# Side Chains at the Interface of a MazF Minibinder

A phenylalanine on a loop of the mRNA interferase MazF was the lone aromatic residue in the site that concerned us. Around it, this target presented a mixture of charged, polar and aliphatic side chains.

The target sequence was: MTGDYGYSRGEVFRIKAPRDQRGHEQDGTRYAVIVQANHLLSLSTVLVAPTSTSSRETDFRPEVEVRGKTTRVLVEQTRAVDPGRLGESVGWLTGPEMAAVDQALKDVLGLP

The starting binder, 65 residues long, was: MSKKSKIRVKILKAILKDAKKNPGLLSKKDIKEIKETVRKVKAGEMSDKEYEKAMVKILSKKANN

Here is the predicted structure of the unmutated complex.
């Protein structure tokens, strides 16, 4: 079980924005956390949860640190992406940060 | 509405708000389905299992770009 596919759960990547966002966002760098289970990384897509520094504080958006800045993981915006949209790896969530993301995923999905 | 239902509506509305800010993020069909889910949750017409299935579908969708 491996990061043989170039990314692992809990790893944070810069994500390539859809083509039309580049012209409107001056600090529009987007990061996303890999939330796909590591044993499922062979699938043709990967589940990611984006982060946002300007997002509204909400119970299901854990605060994490990415590149020295506090941001929020928008767990309710989790989606599948092609791995080709993953850009630079910028670090890892800590164990406690990822545990908070896990709990938020449970809350968003309605799991016990 | 119960506390659980209020939280679920809040989550679904956050998804819809993001789709409004990012045209093309979700299809018209996806948006319609999510709005219908909001209505059902508000009406108490969605079991926990039905909500789970709806959310798995929403969160597993492939980005449109």
């Amino acid at each position: 079980m491996t990061g043989d596919y170039g990314y692992s759960r809990g790893e944070v990547f810069r994500i390539k924005a859809p083509r039309d966002q580049r012209g409107h966002e001056q600090d529009g760098t987007r990061y996303a956390v890999i939330v796909q289970a590591n044993h499922l990384l062979s699938l043709s897509t990967v589940l990611v949860a984006p982060t946002s520094t300007s997002s509204r504080e909400t119970d299901f958006r854990p605060e994490v640190e990415v590149r020295g800045k506090t941001t929020r993981v928008l767990v309710e915006q989790t989606r599948a992406v092609d791995p080709g949209r993953l850009g630079e790896s910028v670090g890892w969530l800590t164990g406690p940060e990822m545990a908070a993301v896990d709990q938020a995923l449970k809350d968003v999905l309605g799991l016990p | 509405m119960s506390k659980k239902s209020k939280i679920r509506v809040k989550i679904l509305k956050a998804i819809l708000k993001d789709a409004k800010k990012n045209p093309g993020l979700l299809s018209k069909k996806d948006i319609k389905e999510i709005k219908e889910t909001v209505r059902k949750v508000k009406a108490g017409e969605m079991s926990d299992k039905e909500y789970e299935k709806a959310m798995v579908k929403i969160l597993s969708k492939k980005a449109n770009n």

The binder's first helix lay against that phenylalanine, target Phe60, while its third helix met target Val108 and Leu109 and its tail ran beside a target strand. All structures and effects on binding here were computed predictions, and none was measured. Each candidate was made from the best design so far and compared with it.

## p.Asp18Asn

Binder Asp18, in the first helix, rested against target Gln77. Our calculations indicated that p.Asp18Asn strongly disfavored complex formation. The candidate could not be placed reliably on the target. Asparagine keeps roughly the shape of aspartate without its charge, which suggested that the charge mattered.

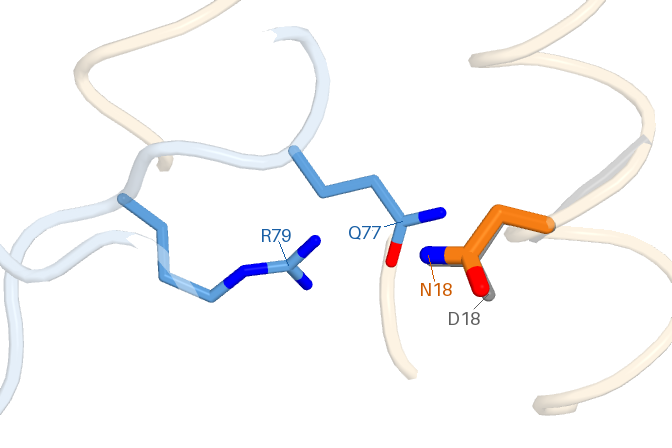
Mutation p.Asp18Asn laid onto the earlier pose, with the old side chain gray, the new one orange, and target Gln77 and Arg79 blue. In every panel, a dashed line is a polar contact in that particular model; the text counts only contacts that most of the models share.

## p.Leu59Glu

In the third helix, binder Leu59 nestled against target Thr78 and Val108. A change from hydrocarbon to acid, p.Leu59Glu, was predicted to weaken binding greatly. No trustworthy complex emerged, plausibly because a carboxylate is costly to strip of water beside a valine.

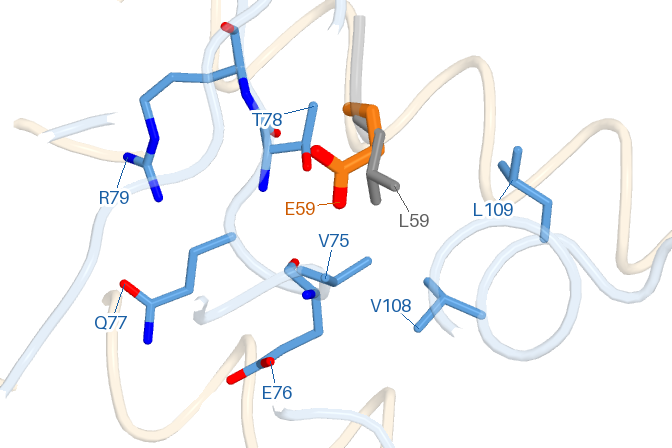
Mutation p.Leu59Glu overlaid on the earlier pose, near target Thr78, Val108 and Leu109.

## p.Leu25Ala

Leu25, on a binder loop, leaned on target Arg79. In terms of predicted binding, the p.Leu25Ala candidate was severely impaired. Its position on the target became uncertain. Alanine was probably too short to cover the hydrocarbon stretch of the arginine side chain.

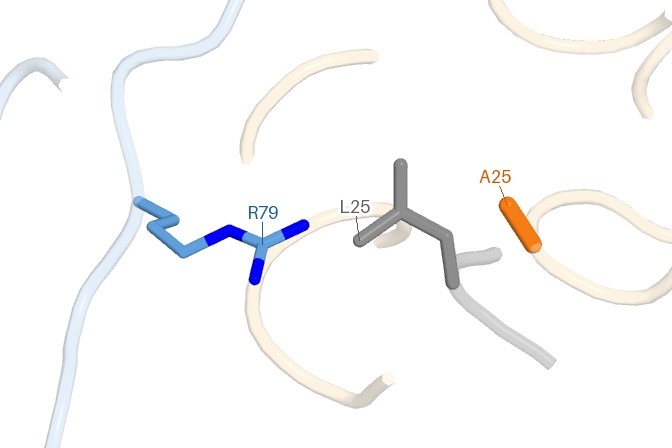
Mutation p.Leu25Ala beside target Arg79.

## p.Asp18Gln

Here a longer, neutral amide replaced binder Asp18, the neighbor of target Gln77. Grafting p.Asp18Gln onto the best design so far sharply loosened its modelled grip. The calculation gave no dependable arrangement, and extra reach apparently could not stand in for the carboxylate.

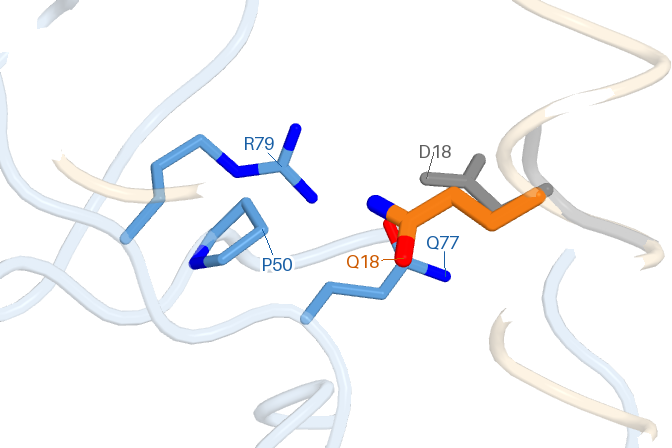
Mutation p.Asp18Gln superimposed on the earlier pose, with target Pro50, Gln77 and Arg79.

## p.Asp18Leu

The mutation p.Asp18Leu put a nonpolar side chain where the binder's aspartate had met target Gln77. This candidate's predicted grip loosened drastically, leaving no clear docking geometry. Leucine offers neither charge nor side-chain hydrogen bonds, a likely mismatch for so polar a patch.

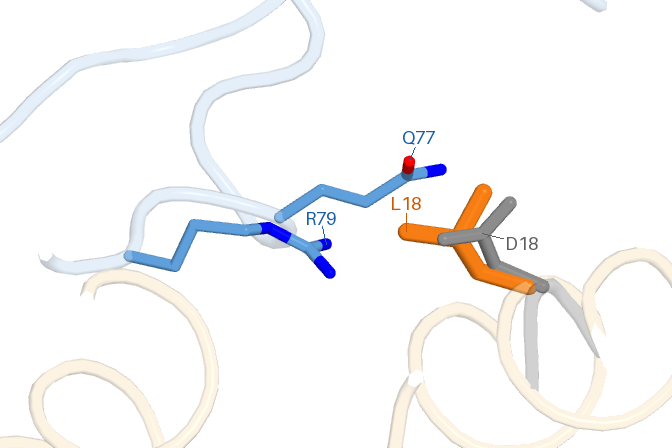
Mutation p.Asp18Leu set into the earlier pose, beside target Gln77 and Arg79.

## p.Ile15Phe

Binder Ile15, in the first helix, lay against target Glu76. Our calculations indicated that p.Ile15Phe heavily disfavored association. No reliable placement was found, perhaps because a rigid aromatic ring needed more room than this spot allowed.

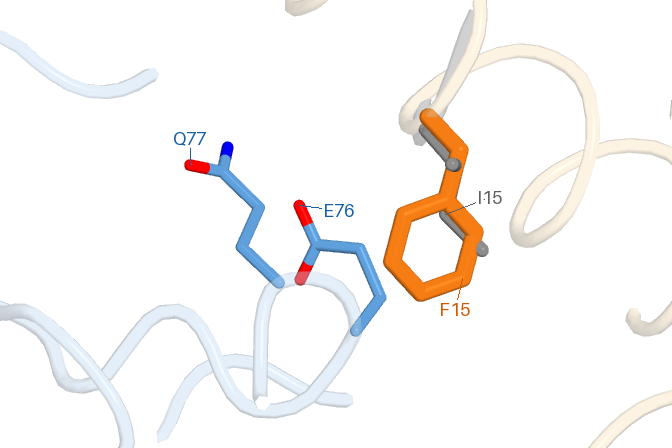
Mutation p.Ile15Phe laid onto the earlier pose, with target Glu76 and Gln77.

## p.Ile11Phe

One helical turn earlier, binder Ile11 bridged target Phe60 and Val108. An aromatic enlargement, p.Ile11Phe, weakened computed binding by a wide margin. The complex was poorly defined. Since the position remained hydrophobic, size or shape seemed the likelier difficulty.

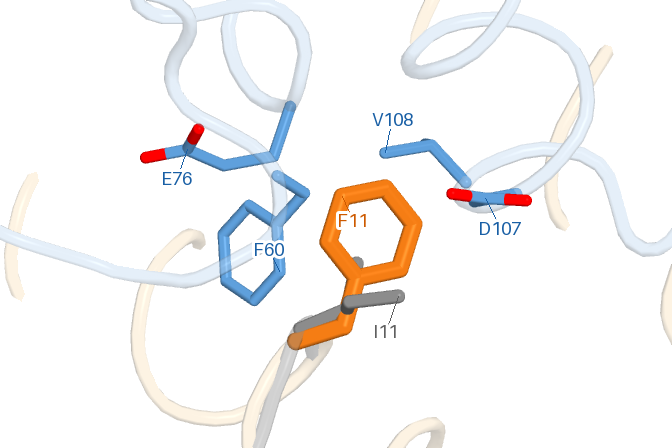
Mutation p.Ile11Phe overlaid on the earlier pose, among target Phe60, Glu76, Asp107 and Val108.

## p.Asp18His

An imidazole ring took the place of binder Asp18, which had touched target Gln77. As far as predicted binding went, p.Asp18His was badly impaired, with no convincing fit to inspect. Histidine, like asparagine, glutamine and leucine, removed the negative charge, and that shared loss offered the simplest explanation.

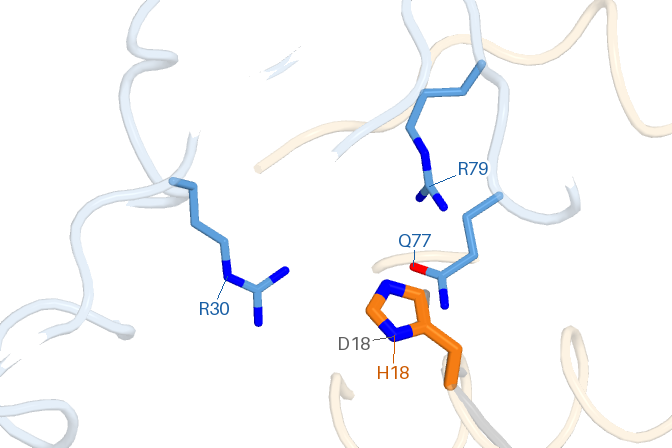
Mutation p.Asp18His superimposed on the earlier pose, with target Arg30, Gln77 and Arg79.

## p.Lys62Arg

In the binder's tail, Lys62 contacted target Thr45 and formed a salt bridge with target Asp82. Introducing p.Lys62Arg into the best design so far greatly loosened its computed hold. The candidate had no well-defined position. Arginine preserves the positive charge, so the known contacts did not explain this result.

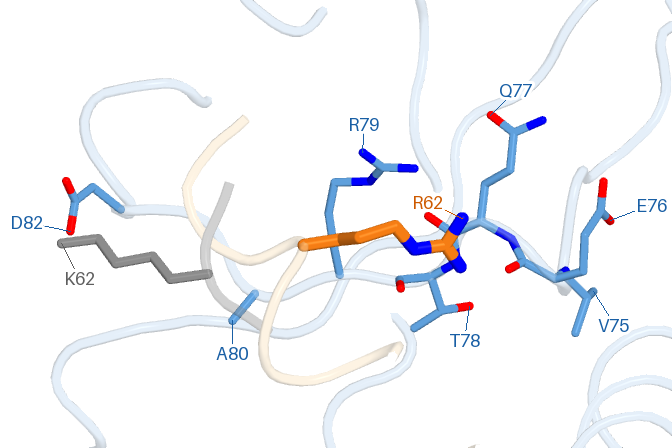
Mutation p.Lys62Arg set into the earlier pose, with target residues including Arg79, Ala80 and Asp82.

## p.Leu59Tyr

With p.Leu59Tyr, a phenol ring replaced the binder leucine that sat against target Thr78 and Val108. The candidate's modelled grip slackened severely, and its placement was unreliable. Taken with the glutamate result, this suggested a spot suited to a moderately sized, wholly nonpolar side chain.

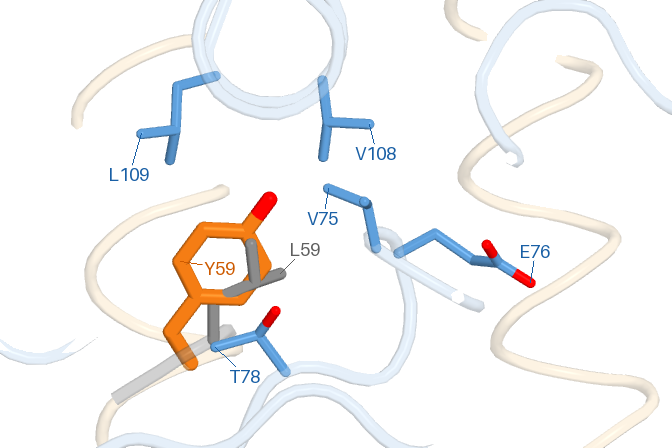
Mutation p.Leu59Tyr laid onto the earlier pose, near target Thr78, Val108 and Leu109.

## p.Asn22Ala

Asn22, on a binder loop, only grazed target Arg30. Our calculations indicated that p.Asn22Ala strongly disfavored the complex, for which no credible geometry appeared. So faint a contact hardly accounted for the loss. Asparagine often stabilizes turns and might have shaped this loop, though that remained conjecture.

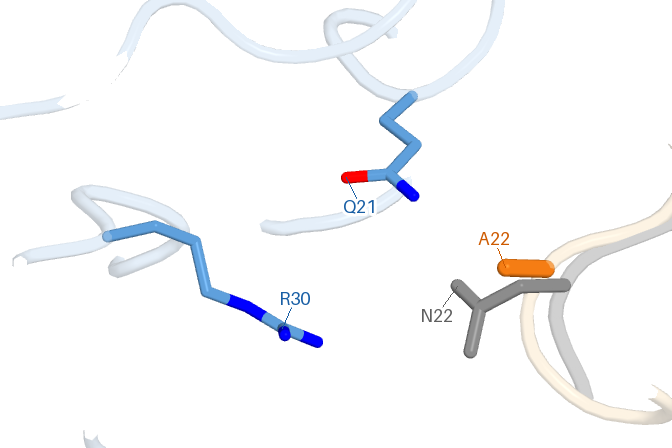
Mutation p.Asn22Ala overlaid on the earlier pose, with target Gln21 and Arg30.

## p.Glu52Gln

Binder Glu52, in the third helix, rested on target Leu111. An exchange of acid for amide, p.Glu52Gln, was predicted to strengthen binding. Gln52 kept that contact, pressed against target Gly110 and hydrogen-bonded to its backbone. An amide can donate a hydrogen bond where a carboxylate cannot, which probably explained the gain. This candidate replaced the starting binder as the best design so far.

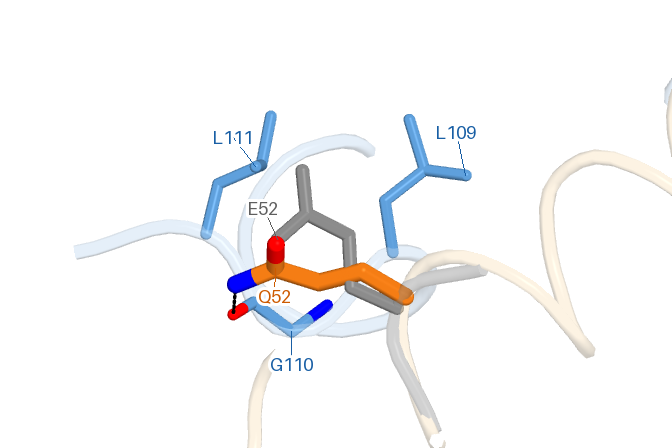
Mutation p.Glu52Gln beside target Leu109, Gly110 and Leu111.

## p.Ser60Thr

At the end of the third helix, binder Ser60 just brushed target Leu47 and Ala80. In predicted binding, the p.Ser60Thr candidate was improved. Thr60 settled against target Leu47, presumably because the added methyl group supplied nonpolar surface for that strand residue to meet. The mutation was carried forward alongside p.Glu52Gln.

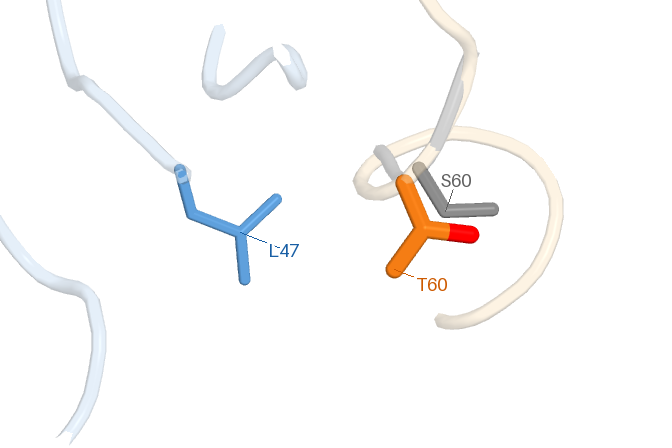
Mutation p.Ser60Thr next to target Leu47.

## p.Lys61Tyr

Binder Lys61, at the start of the tail, shared a backbone-to-backbone hydrogen bond with target Ala80. Grafting p.Lys61Tyr onto the best design so far loosened its predicted grip dramatically. Tyr61 scarcely reached Ala80, the hydrogen bond was gone, and binder Thr60 lost its packing against target Leu47. The bulky ring may have displaced the local backbone, so that a side-chain change undid a main-chain contact.

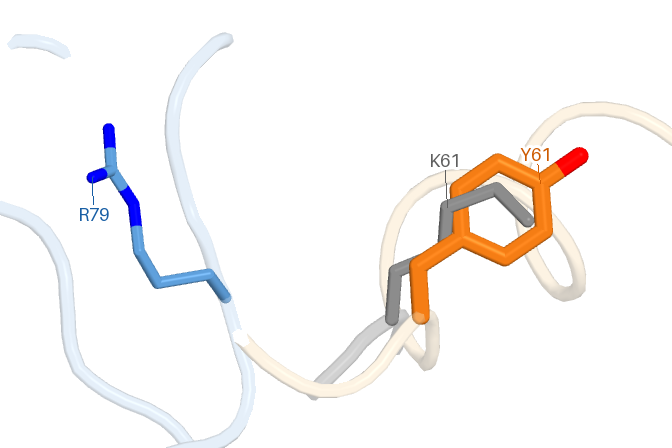
Mutation p.Lys61Tyr with target Arg79.

## p.Met55Val

Binder Met55, in the third helix, lay across target Val108 and Leu109. The computed grip of the p.Met55Val candidate loosened greatly. Valine still touched both residues, but binder Leu59 lost a contact it had by then made with target Leu109. Shorter than methionine and less comfortable in helices, valine possibly altered how the whole helix was seated.

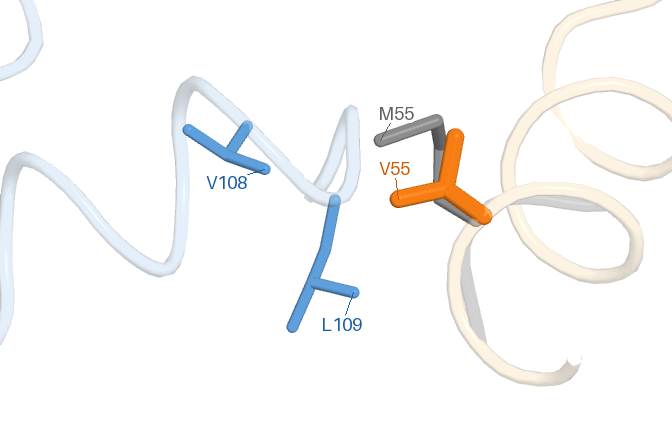
Mutation p.Met55Val against target Val108 and Leu109.

## p.Ile11Leu

The mutation p.Ile11Leu swapped the binder isoleucine touching target Phe60 and Val108 for its isomer. Our calculations indicated that this strongly disfavored complex formation, and they yielded no secure placement. With both leucine and phenylalanine faring poorly, the site appeared to depend on isoleucine's particular branching.

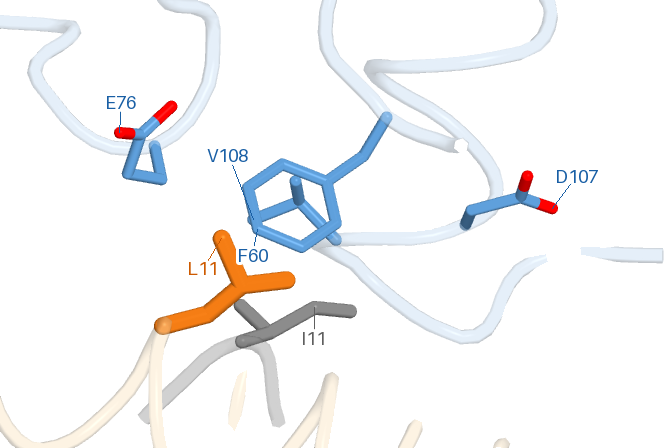
Mutation p.Ile11Leu among target Phe60, Glu76, Asp107 and Val108.

## p.Lys62Glu

In the best design so far, binder Lys62 still lay on target Thr45 but no longer formed its salt bridge with target Asp82. A charge reversal, p.Lys62Glu, left predicted binding about as it was. Glu62 made only glancing contact with target Thr45, Ala80 and Asp82. Positive charge therefore seemed dispensable in this background, while the earlier arginine result stayed unexplained. Lysine was retained.

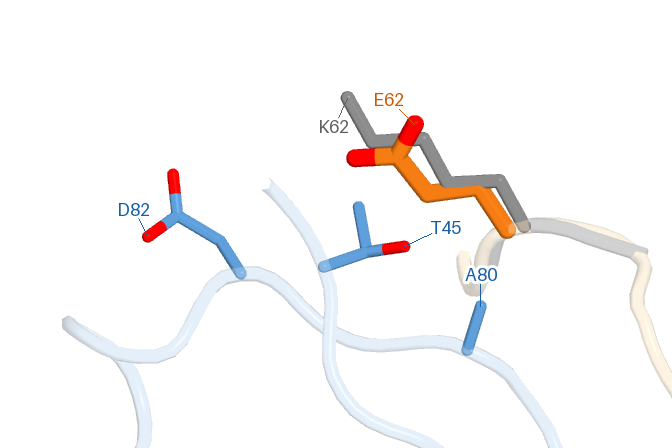
Mutation p.Lys62Glu near target Thr45, Ala80 and Asp82.

## p.Ile15Lys

A flexible, positively charged side chain replaced binder Ile15, which had rested on target Glu76. In modelled binding, the p.Ile15Lys candidate was impaired, and it was set aside. Lys15 made a hydrogen bond to the backbone of Glu76 in place of the former packing. As with phenylalanine, giving up isoleucine's compact fit seemed costly, and the new bond apparently did not repay it.

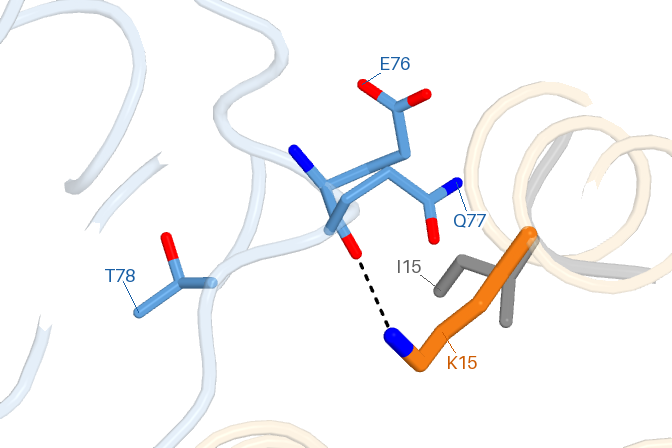
Mutation p.Ile15Lys with target Glu76, Gln77 and Thr78.

## p.Lys17Glu

Binder Lys17, in the first helix, sat close to another positive residue, target Arg56. Adding p.Lys17Glu to the best design so far improved its predicted grip. Glu17 formed a salt bridge with that arginine, so the gain most likely came from turning repulsion into attraction. The mutation was kept.

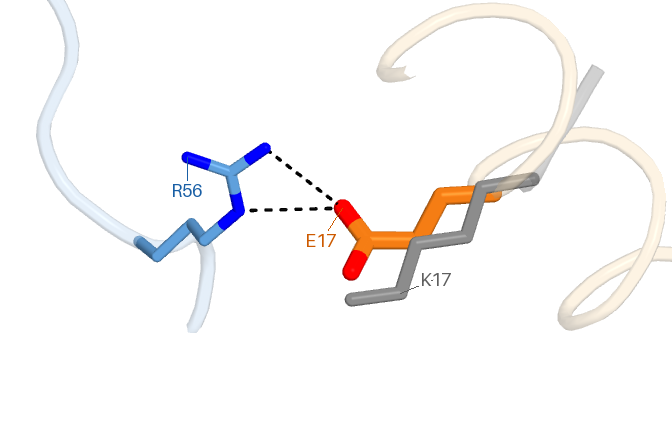
Mutation p.Lys17Glu facing target Arg56.

## p.Lys17Glu/p.Glu52Gln/p.Ser60Thr

The best design overall carried p.Lys17Glu/p.Glu52Gln/p.Ser60Thr. Its predicted binding was far better than that of the starting binder, and its interface was modelled with confidence.

Its sequence was: MSKKSKIRVKILKAILEDAKKNPGLLSKKDIKEIKETVRKVKAGEMSDKEYQKAMVKILTKKANN

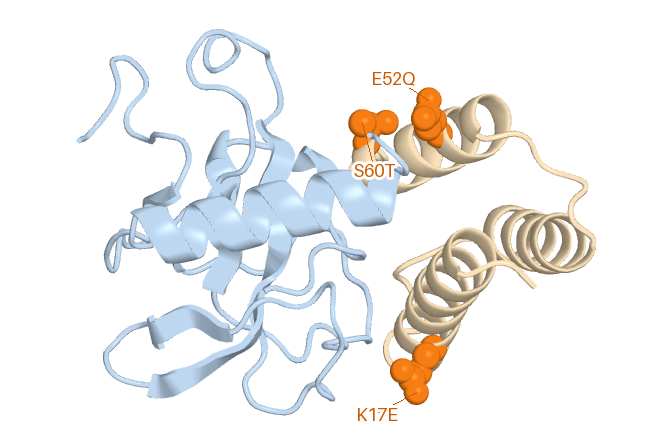
The whole final complex, with the target pale blue, the binder pale orange, and the side chains changed by p.Lys17Glu/p.Glu52Gln/p.Ser60Thr as orange spheres.

So what did MazF want from a binder? The predictions favored, first, closely fitted nonpolar side chains. Binder Ile11 met target Phe60 and Val108, binder Ile15 lay on target Glu76, and binder Met55 and Leu59 covered target Val108 and Leu109. Every replacement tried at these positions was disfavored, whether aromatic, charged, shorter or merely branched differently.

Second, they favored acids on the first helix opposite the target's arginines. Binder Glu17 paired with target Arg56. In the final model, binder Asp18 formed a salt bridge with target Arg61 and a hydrogen bond to target Gln77, which may explain why aspartate was preferred despite the nearby negative charge of target Glu76.

Third, the favored interface engaged the target's backbone. Binder Gln52 offered an amide to target Gly110, binder Tyr51 bonded to target Val108, and the main chain of binder Lys61 and Ala63 paired with target Ala80, although Tyr51 and Ala63 were never varied. Threonine was preferred to serine at binder position 60, but its packing on target Leu47 was not evident in the final model.

The predictions also argued against trimming binder Asn22 or Leu25 to alanine, and against tyrosine at binder position 61 or arginine at 62, where glutamate was tolerated. On the whole, they favored leaving the fitted nonpolar residues and Asp18 intact while matching charges and hydrogen bonds around them.